# Reading a minibinder interface on a RelE/ParE family toxin

A tyrosine sits on a helix of the target, with isoleucine and leucine side chains on one hand and a glutamate on the other. With its flat ring and hydroxyl group, it can offer both a nonpolar surface and a hydrogen bond. The target is a type II toxin-antitoxin system RelE/ParE family toxin from Bacteroidota, possibly one domain of it, and the binder is a 75-residue minibinder. All structures and outcomes here come from computer prediction, so real binding may differ.

Target sequence: MGAYKISKECEIDISEIYEYGIEKFGLKQAQEYLIGLHNLFQTLTENSGIGTDASEFYLTLKRFVYKSHMVFYLQSESGIFIVRTLSQKYGLRTSFDIIISKK

Starting binder sequence: SSERAKRLERRAFRLVRSPRSSAEELADVLRELKREGVSPQLLQFFYPIWQPKAKNPALKGEAERFERLFQKVLQ

A model of the two together, with the target as the first chain:
Amino acid sequence: MGAYKISKECEIDISEIYEYGIEKFGLKQAQEYLIGLHNLFQTLTENSGIGTDASEFYLTLKRFVYKSHMVFYLQSESGIFIVRTLSQKYGLRTSFDIIISKK
Amino acid sequence: SSERAKRLERRAFRLVRSPRSSAEELADVLRELKREGVSPQLLQFFYPIWQPKAKNPALKGEAERFERLFQKVLQ
């Protein structure tokens, strides 16, 4: 069974989620949100097919909604690769440039 | 306690994002977070984030060291 890995862009996404959570909701809620993300990423590693197709942005890309965010990921032979974790306000309309803007 | 945990978590985020952080630096922060009573699940979150850098050939020795240090932090 593989483990999940996180893109460099997603590390920034997660750090920003943490800081926003502290600012708006406080440390406890920010910590719990990150724990929930970790648990979701582990679940996706074990059941990567539960996400929905997001290939309109990148071939074989999948997505899964977690509370106010959308997790974008790819399957790999050793597990999954978390590409981005974006606020749902970015939606599908602007996601292509955001998801792969560092390319 | 809350302020100390927040400071340590921010330091952990900085270390995992730094291309030159050492295994000992991150393990020390995670150990301090454990002493603060931070959930084991949150501590485990920082391990996968750091691992991609650990597969960099320039950091190979650090990856193996961090894995050993991290397992001791979780015990």

That tyrosine is the target's Tyr18. The binder's first helix meets it through Glu9 and Phe13, while Arg10 pairs with the neighbouring target residue Glu19. The binder's third helix lays Leu42 and Phe45 against a largely nonpolar patch around the target's Leu34, then continues toward a target strand carrying Tyr4, Lys5 and Ile6.

Each mutant changes one binder residue in the running best, which at first is the starting design.

## 1. Lys6→Ile

With Lys6→Ile, in the first helix, the binder is predicted to bind more tightly. Both side chains rest against the target's Ile22 and Leu27, so the partners stay the same. Lysine offers them a flexible chain ending in a charge, whereas isoleucine is compact and wholly nonpolar, probably a better match for two greasy neighbours. This mutant becomes the running best.

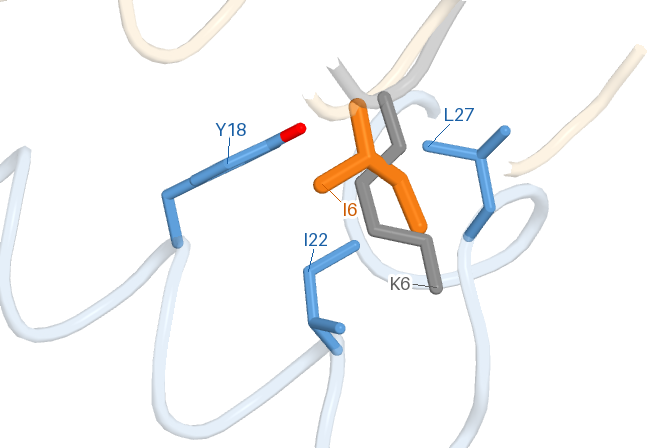
Lys6→Ile, with the old side chain in gray, the new one in orange and the target's Tyr18, Ile22 and Leu27 in blue. Only one of the repeated predictions is pictured each time, with dashes for its possible hydrogen bonds; only those that persist from model to model count as bonds in the text.

## 2. Pro48→His

Pro48→His, in the third helix, is predicted to be advantageous. Proline touches the target's Tyr4; histidine keeps that contact and also reaches the target's His38, although the binder's Ile49 loses touch with the target's Glu11. The larger ring may cover the surface better, and removing a proline may also ease the helix. His48 is carried forward alongside Ile6.

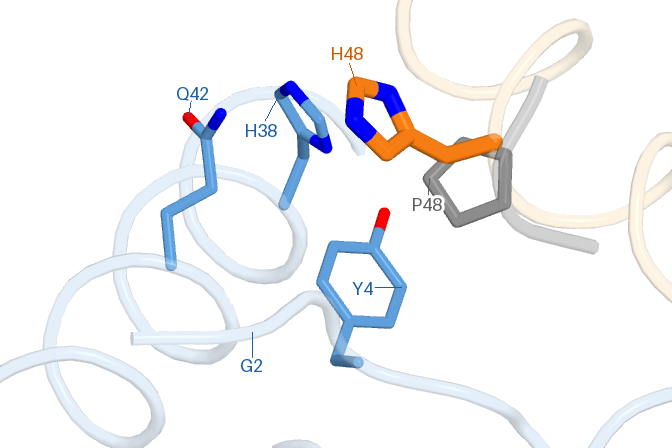
Pro48→His near the target's Gly2, Tyr4, His38 and Gln42.

## 3. Ile6→Phe

Predicted binding is sharply reduced by Ile6→Phe. The ring keeps the target's Ile22 but trades Leu27 for Glu19, and the binder settles differently. Its Glu9 gives up hydrogen bonds to the target's Tyr18 and Gln31, bonding to Ser15 instead and approaching the like-charged Glu19. Being nonpolar is apparently not enough here, and the ring may be too bulky. Ile6 stays.

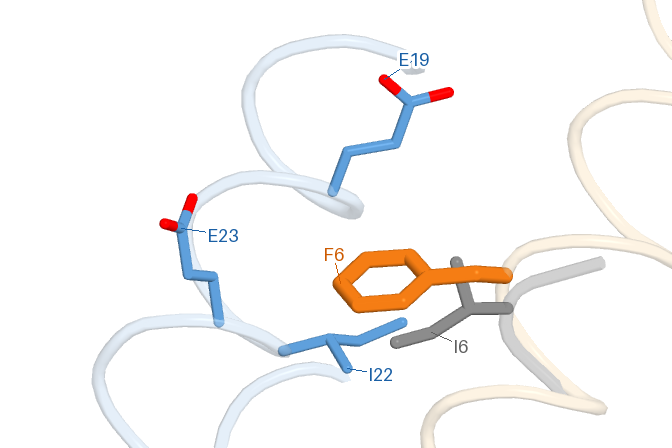
Ile6→Phe, with the old binder laid onto the new pose, beside the target's Glu19, Ile22 and Glu23.

## 4. Gln51→Met

The Gln51→Met mutant is predicted to bind more weakly. Neither side chain at this third-helix position makes lasting contact with the target, yet the binder moves: its Ile6 leaves the target's Leu27, and its Glu9 again swaps Tyr18 and Gln31 for Ser15. Local contacts do not explain this distant effect. Gln51 is retained.

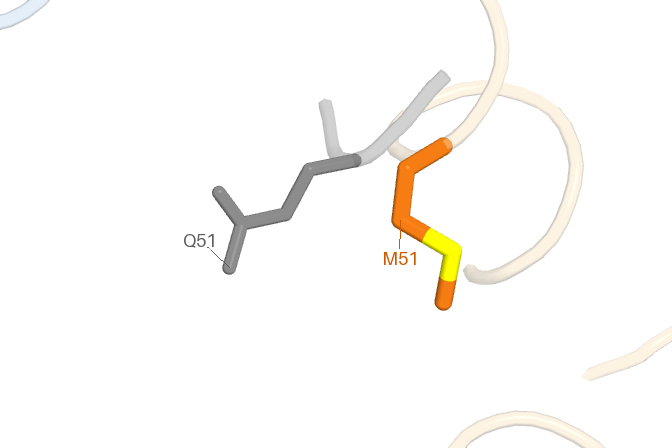
Gln51→Met, with no target residue close enough to be drawn.

## 5. Glu9→Met

Glu9→Met, in the first helix, is predicted to be damaging. Glutamate lies against the target's Tyr18 and Gln31 and hydrogen-bonds to both. Methionine still touches Tyr18 but loses Gln31 and the bonds. A long nonpolar chain may be a poor fit beside these polar groups, although one mutant cannot separate that from the missing bonds. The running best keeps Glu9.

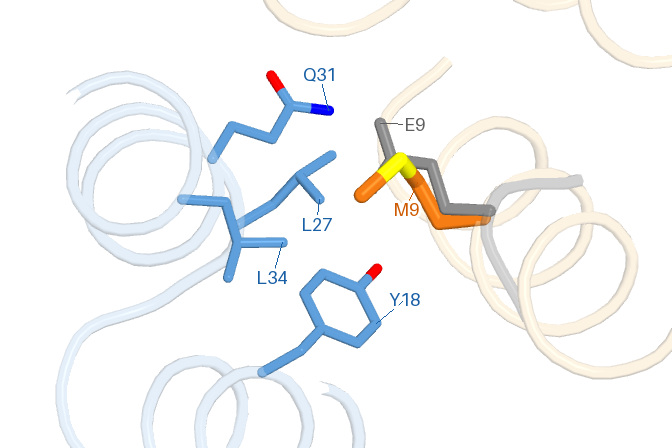
Glu9→Met among the target's Tyr18, Leu27, Gln31 and Leu34.

## 6. Arg10→Glu

After Arg10→Glu, also in the first helix, the binder is predicted to bind far more weakly. Arginine forms a salt bridge with the target's Glu19, whereas glutamate only grazes Tyr18. Reversing the charge removes an attraction and puts an acid in the vicinity of another acid, which plausibly accounts for the loss. Arg10 remains.

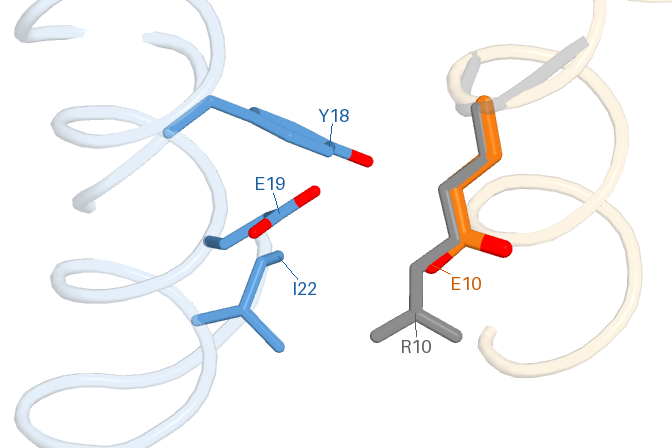
Arg10→Glu beside the target's Tyr18, Glu19 and Ile22.

## 7. Phe45→Ala

Phe45→Ala, in the third helix, is predicted to be highly damaging. Phenylalanine spans the target's Ile14 and His38, while alanine touches Leu34 and His38. The binder repositions, bringing its Phe46 and Ile49 onto the nonpolar patch as its Ile6 and Phe13 lose the target's Ile22 and Ile14, respectively. A methyl group probably leaves too much space unfilled. The mutation is dropped.

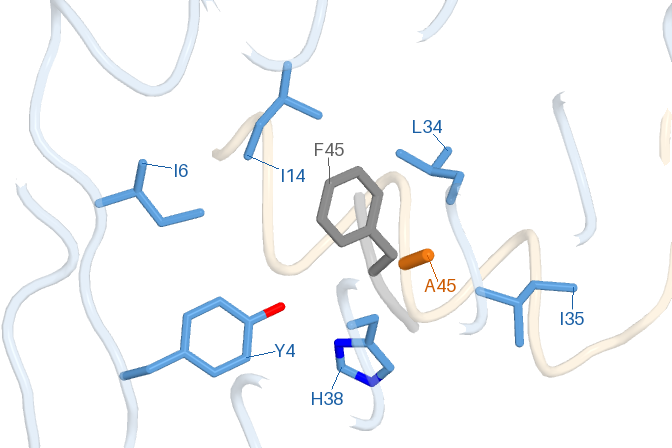
Phe45→Ala with the target's Tyr4, Ile6, Ile14, Leu34, Ile35 and His38.

## 8. Leu42→Gln

Leu42→Gln greatly reduces predicted binding. From the third helix, leucine nestles against the target's Gln31, Leu34 and Ile35. With glutamine the binder cannot be placed reliably, so there are no new contacts to interpret. A reasonable inference is that a polar amide is costly to bury against leucine and isoleucine. Leu42 is kept.

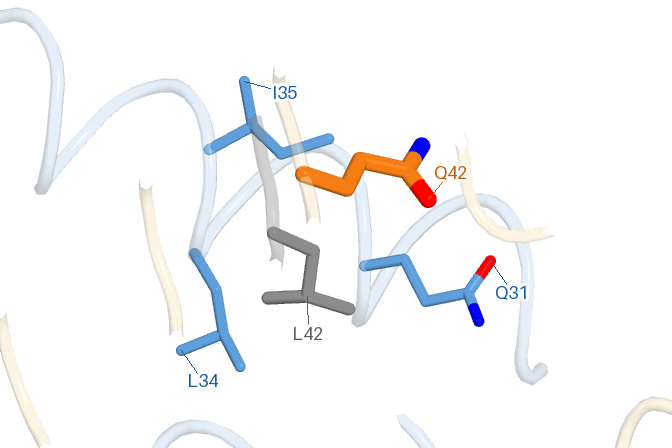
Leu42→Gln, with the mutant laid onto the earlier design's pose, by the target's Gln31, Leu34 and Ile35.

## 9. Phe45→Val

Phe45→Val is predicted to be tolerated. Valine keeps the target's His38 and touches Ile35 in place of Ile14. Taken with the alanine result, this suggests that the position needs some nonpolar bulk but not necessarily an aromatic ring. With no clear gain, the running best retains Phe45.

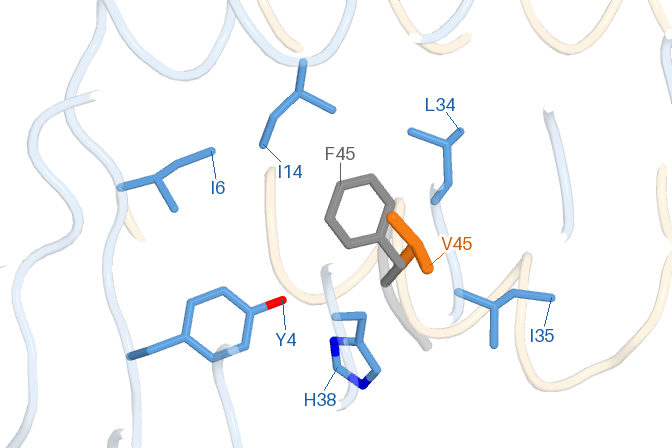
Phe45→Val with the target's Tyr4, Ile6, Ile14, Leu34, Ile35 and His38.

## 10. Pro52→Ser

Predicted binding is improved by Pro52→Ser, further along the third helix. Proline touches only the target's Lys5. Serine touches Lys5 and Ile6 and hydrogen-bonds to the backbone of that strand isoleucine, while the binder's Phe45 gains the target's Tyr4, Leu37 and Phe41. A small polar residue suits an exposed strand backbone, and losing the rigid proline may help the helix settle. Ser52 joins Ile6 and His48 in the running best.

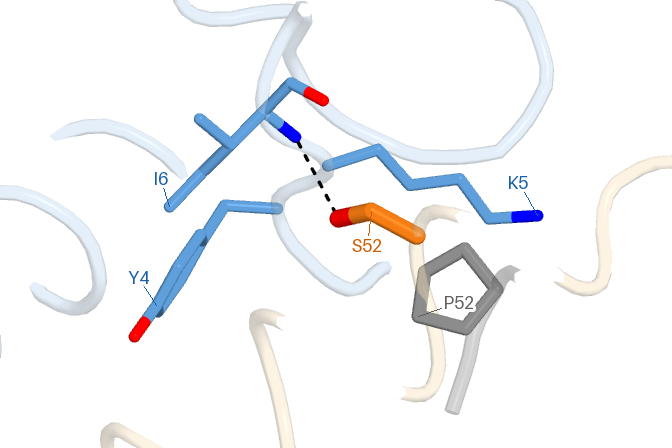
Pro52→Ser beside the target's Tyr4, Lys5 and Ile6.

## 11. Ile49→Val

Ile49→Val leaves predicted binding essentially unchanged. In the running best this third-helix residue lies against the target's Glu11, and valine, shorter by one carbon, does the same. The binder's Phe45 loses the target's Tyr4, Leu34 and Leu37 at no evident cost, a reminder that not every modelled contact matters. Ile49 stays.

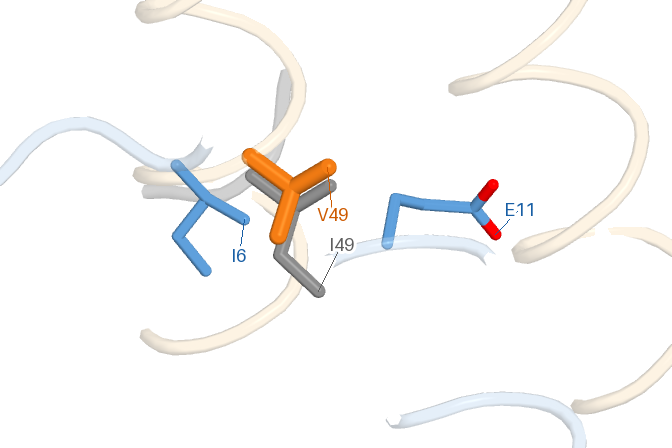
Ile49→Val near the target's Ile6 and Glu11.

## 12. Phe13→Ile

The Phe13→Ile mutant is predicted to bind much more weakly. From the first helix, phenylalanine reaches the target's Ile14, Ser15, Tyr18 and Leu34. Isoleucine keeps Ser15 and Tyr18 but misses both aliphatic partners, and the binder's Gln41 also loses a hydrogen bond to the target's Asn39. The ring's length and flat face seem necessary to fill this site. Phe13 is retained.

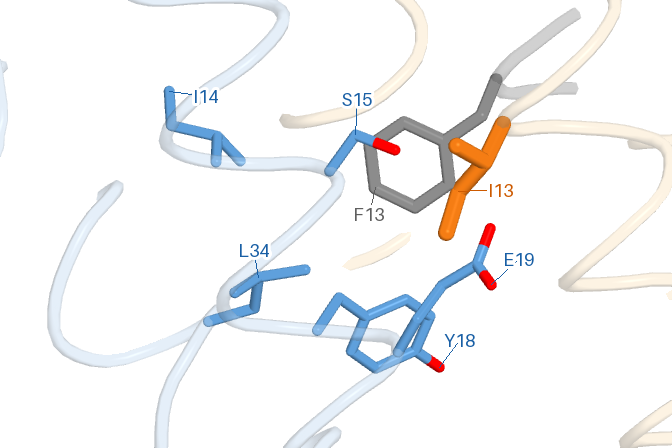
Phe13→Ile among the target's Ile14, Ser15, Tyr18, Glu19 and Leu34.

## 13. Arg10→Tyr

Arg10→Tyr is predicted to be severely damaging. Tyrosine cannot replace arginine's salt bridge to the target's Glu19, and the model finds no dependable placement for the binder. Since a neutral residue and an acidic one both fare badly, losing the positive charge is the simplest shared explanation. The running best keeps Arg10.

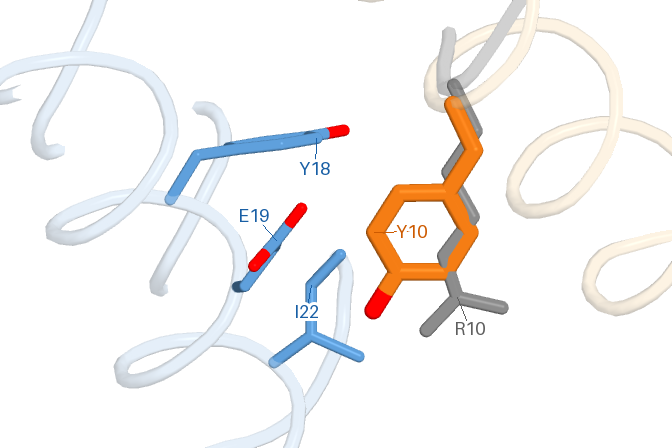
Arg10→Tyr beside the target's Tyr18, Glu19 and Ile22.

## 14. Gln44→Arg

With Gln44→Arg, predicted binding is about the same. Both side chains merely brush the target's His38 from the third helix. The added positive charge finds no partner, as might be expected at the rim of an interface. The mutation is not carried forward.

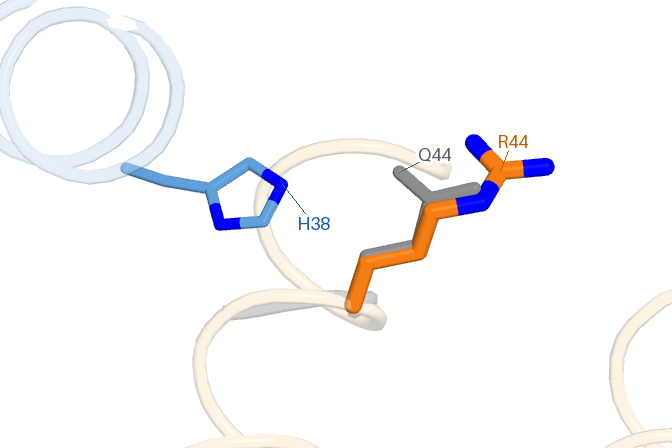
Gln44→Arg next to the target's His38.

## 15. Phe13→Tyr

Phe13→Tyr reduces predicted binding, though less than isoleucine does. Tyrosine keeps the target's Ile14 and Ser15 and hydrogen-bonds to the backbone of Glu11, but loses Tyr18 and Leu34. Elsewhere the binder's Lys53 gains a salt bridge to Glu11, while its Phe45 loses the target's Tyr4, Leu37 and Phe41. The hydroxyl may draw the ring out of its nonpolar seat, costing more than the new polar contacts return. Phe13 stays.

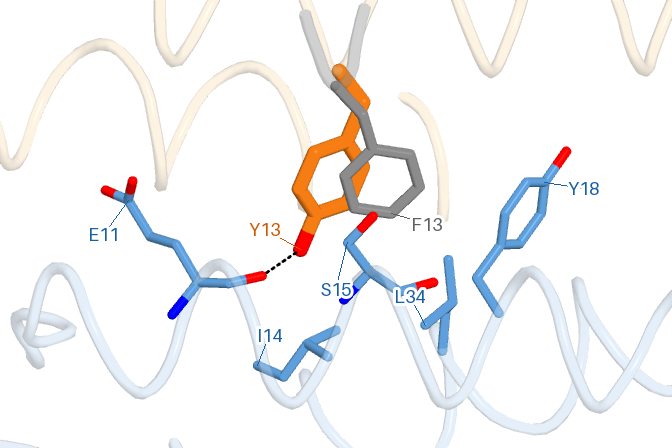
Phe13→Tyr among the target's Glu11, Ile14, Ser15, Tyr18 and Leu34.

## 16. Glu9→Thr

For Glu9→Thr, the change is predicted to be tolerated. Like methionine, threonine touches the target's Tyr18 without glutamate's hydrogen bonds to Tyr18 and Gln31; the binder's Lys55 also gains contact with the target's Lys5. Those bonds therefore look dispensable, and methionine's penalty more likely reflects its length or nonpolar character. Glu9 remains in the running best.

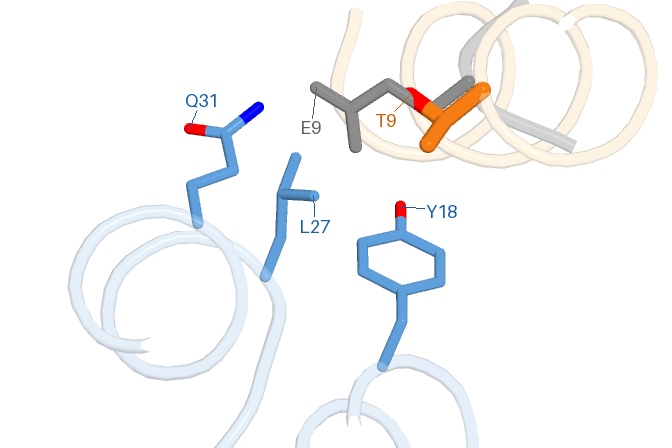
Glu9→Thr near the target's Tyr18, Leu27 and Gln31.

## 17. Arg17→Leu

Arg17→Leu, in the first helix, makes no clear difference to predicted binding. Arginine only skims the target's Glu11 and Ile12 in the running best, and leucine sits more fully against both. The closer contact brings no evident benefit, perhaps because it lies at the exposed edge of the site. Arg17 is kept.

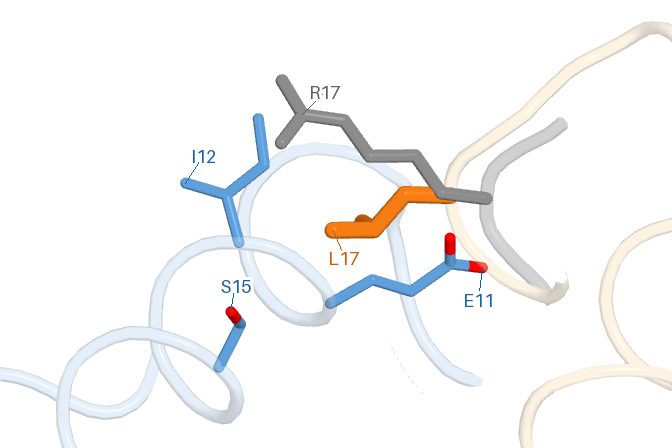
Arg17→Leu by the target's Glu11, Ile12 and Ser15.

## 18. Ser22→Thr

Predicted binding is effectively unchanged by Ser22→Thr. This residue lies in a binder loop, and neither side chain keeps any contact with the target, so an extra methyl group has little to act on. The running best retains Ser22.

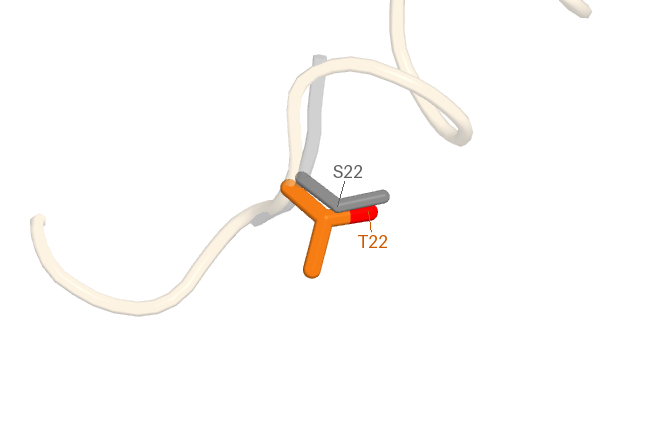
Ser22→Thr, with no target residue near enough to be drawn.

## What the target wants from a binder

The best design overall is mutant 10, which combines Lys6→Ile, Pro48→His and Pro52→Ser. It is predicted to bind far more tightly than the starting design, with a confidently modelled interface.

Final binder sequence: SSERAIRLERRAFRLVRSPRSSAEELADVLRELKREGVSPQLLQFFYHIWQSKAKNPALKGEAERFERLFQKVLQ

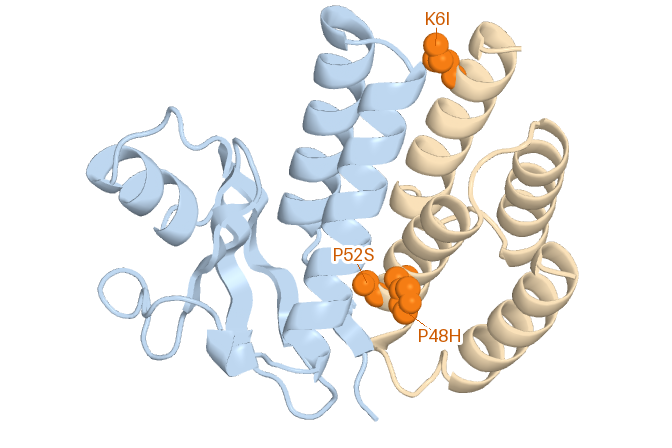
The whole final complex, with the target in pale blue, the binder in pale orange and the side chains that differ from the start as orange spheres.

The predictions favor a nonpolar core built from binder positions 13, 42 and 45. Position 13 does best with phenylalanine, reaching the target's Ile14, Tyr18 and Leu34. Position 42 suits leucine against the target's Leu34 and Ile35, and position 45 needs nonpolar bulk, for which phenylalanine or valine serves.

Around that core, they favor a branched aliphatic residue at binder position 6 facing the target's Ile22 and Leu27, arginine at 10 to pair with Glu19, and glutamate or threonine at 9 beside Tyr18. Along the target's strand, histidine at 48 and serine at 52 are preferred to proline, the first meeting Tyr4 and the second bonding to the backbone of Ile6. Binder positions 17, 22, 44 and 49 accept the substitutions tried without gaining from them.

The changes to avoid, by these predictions, are a bulky ring at 6, loss of the positive charge at 10, isoleucine or tyrosine at 13, a polar amide at 42, a side chain as small as alanine at 45, and methionine at 9 or 51.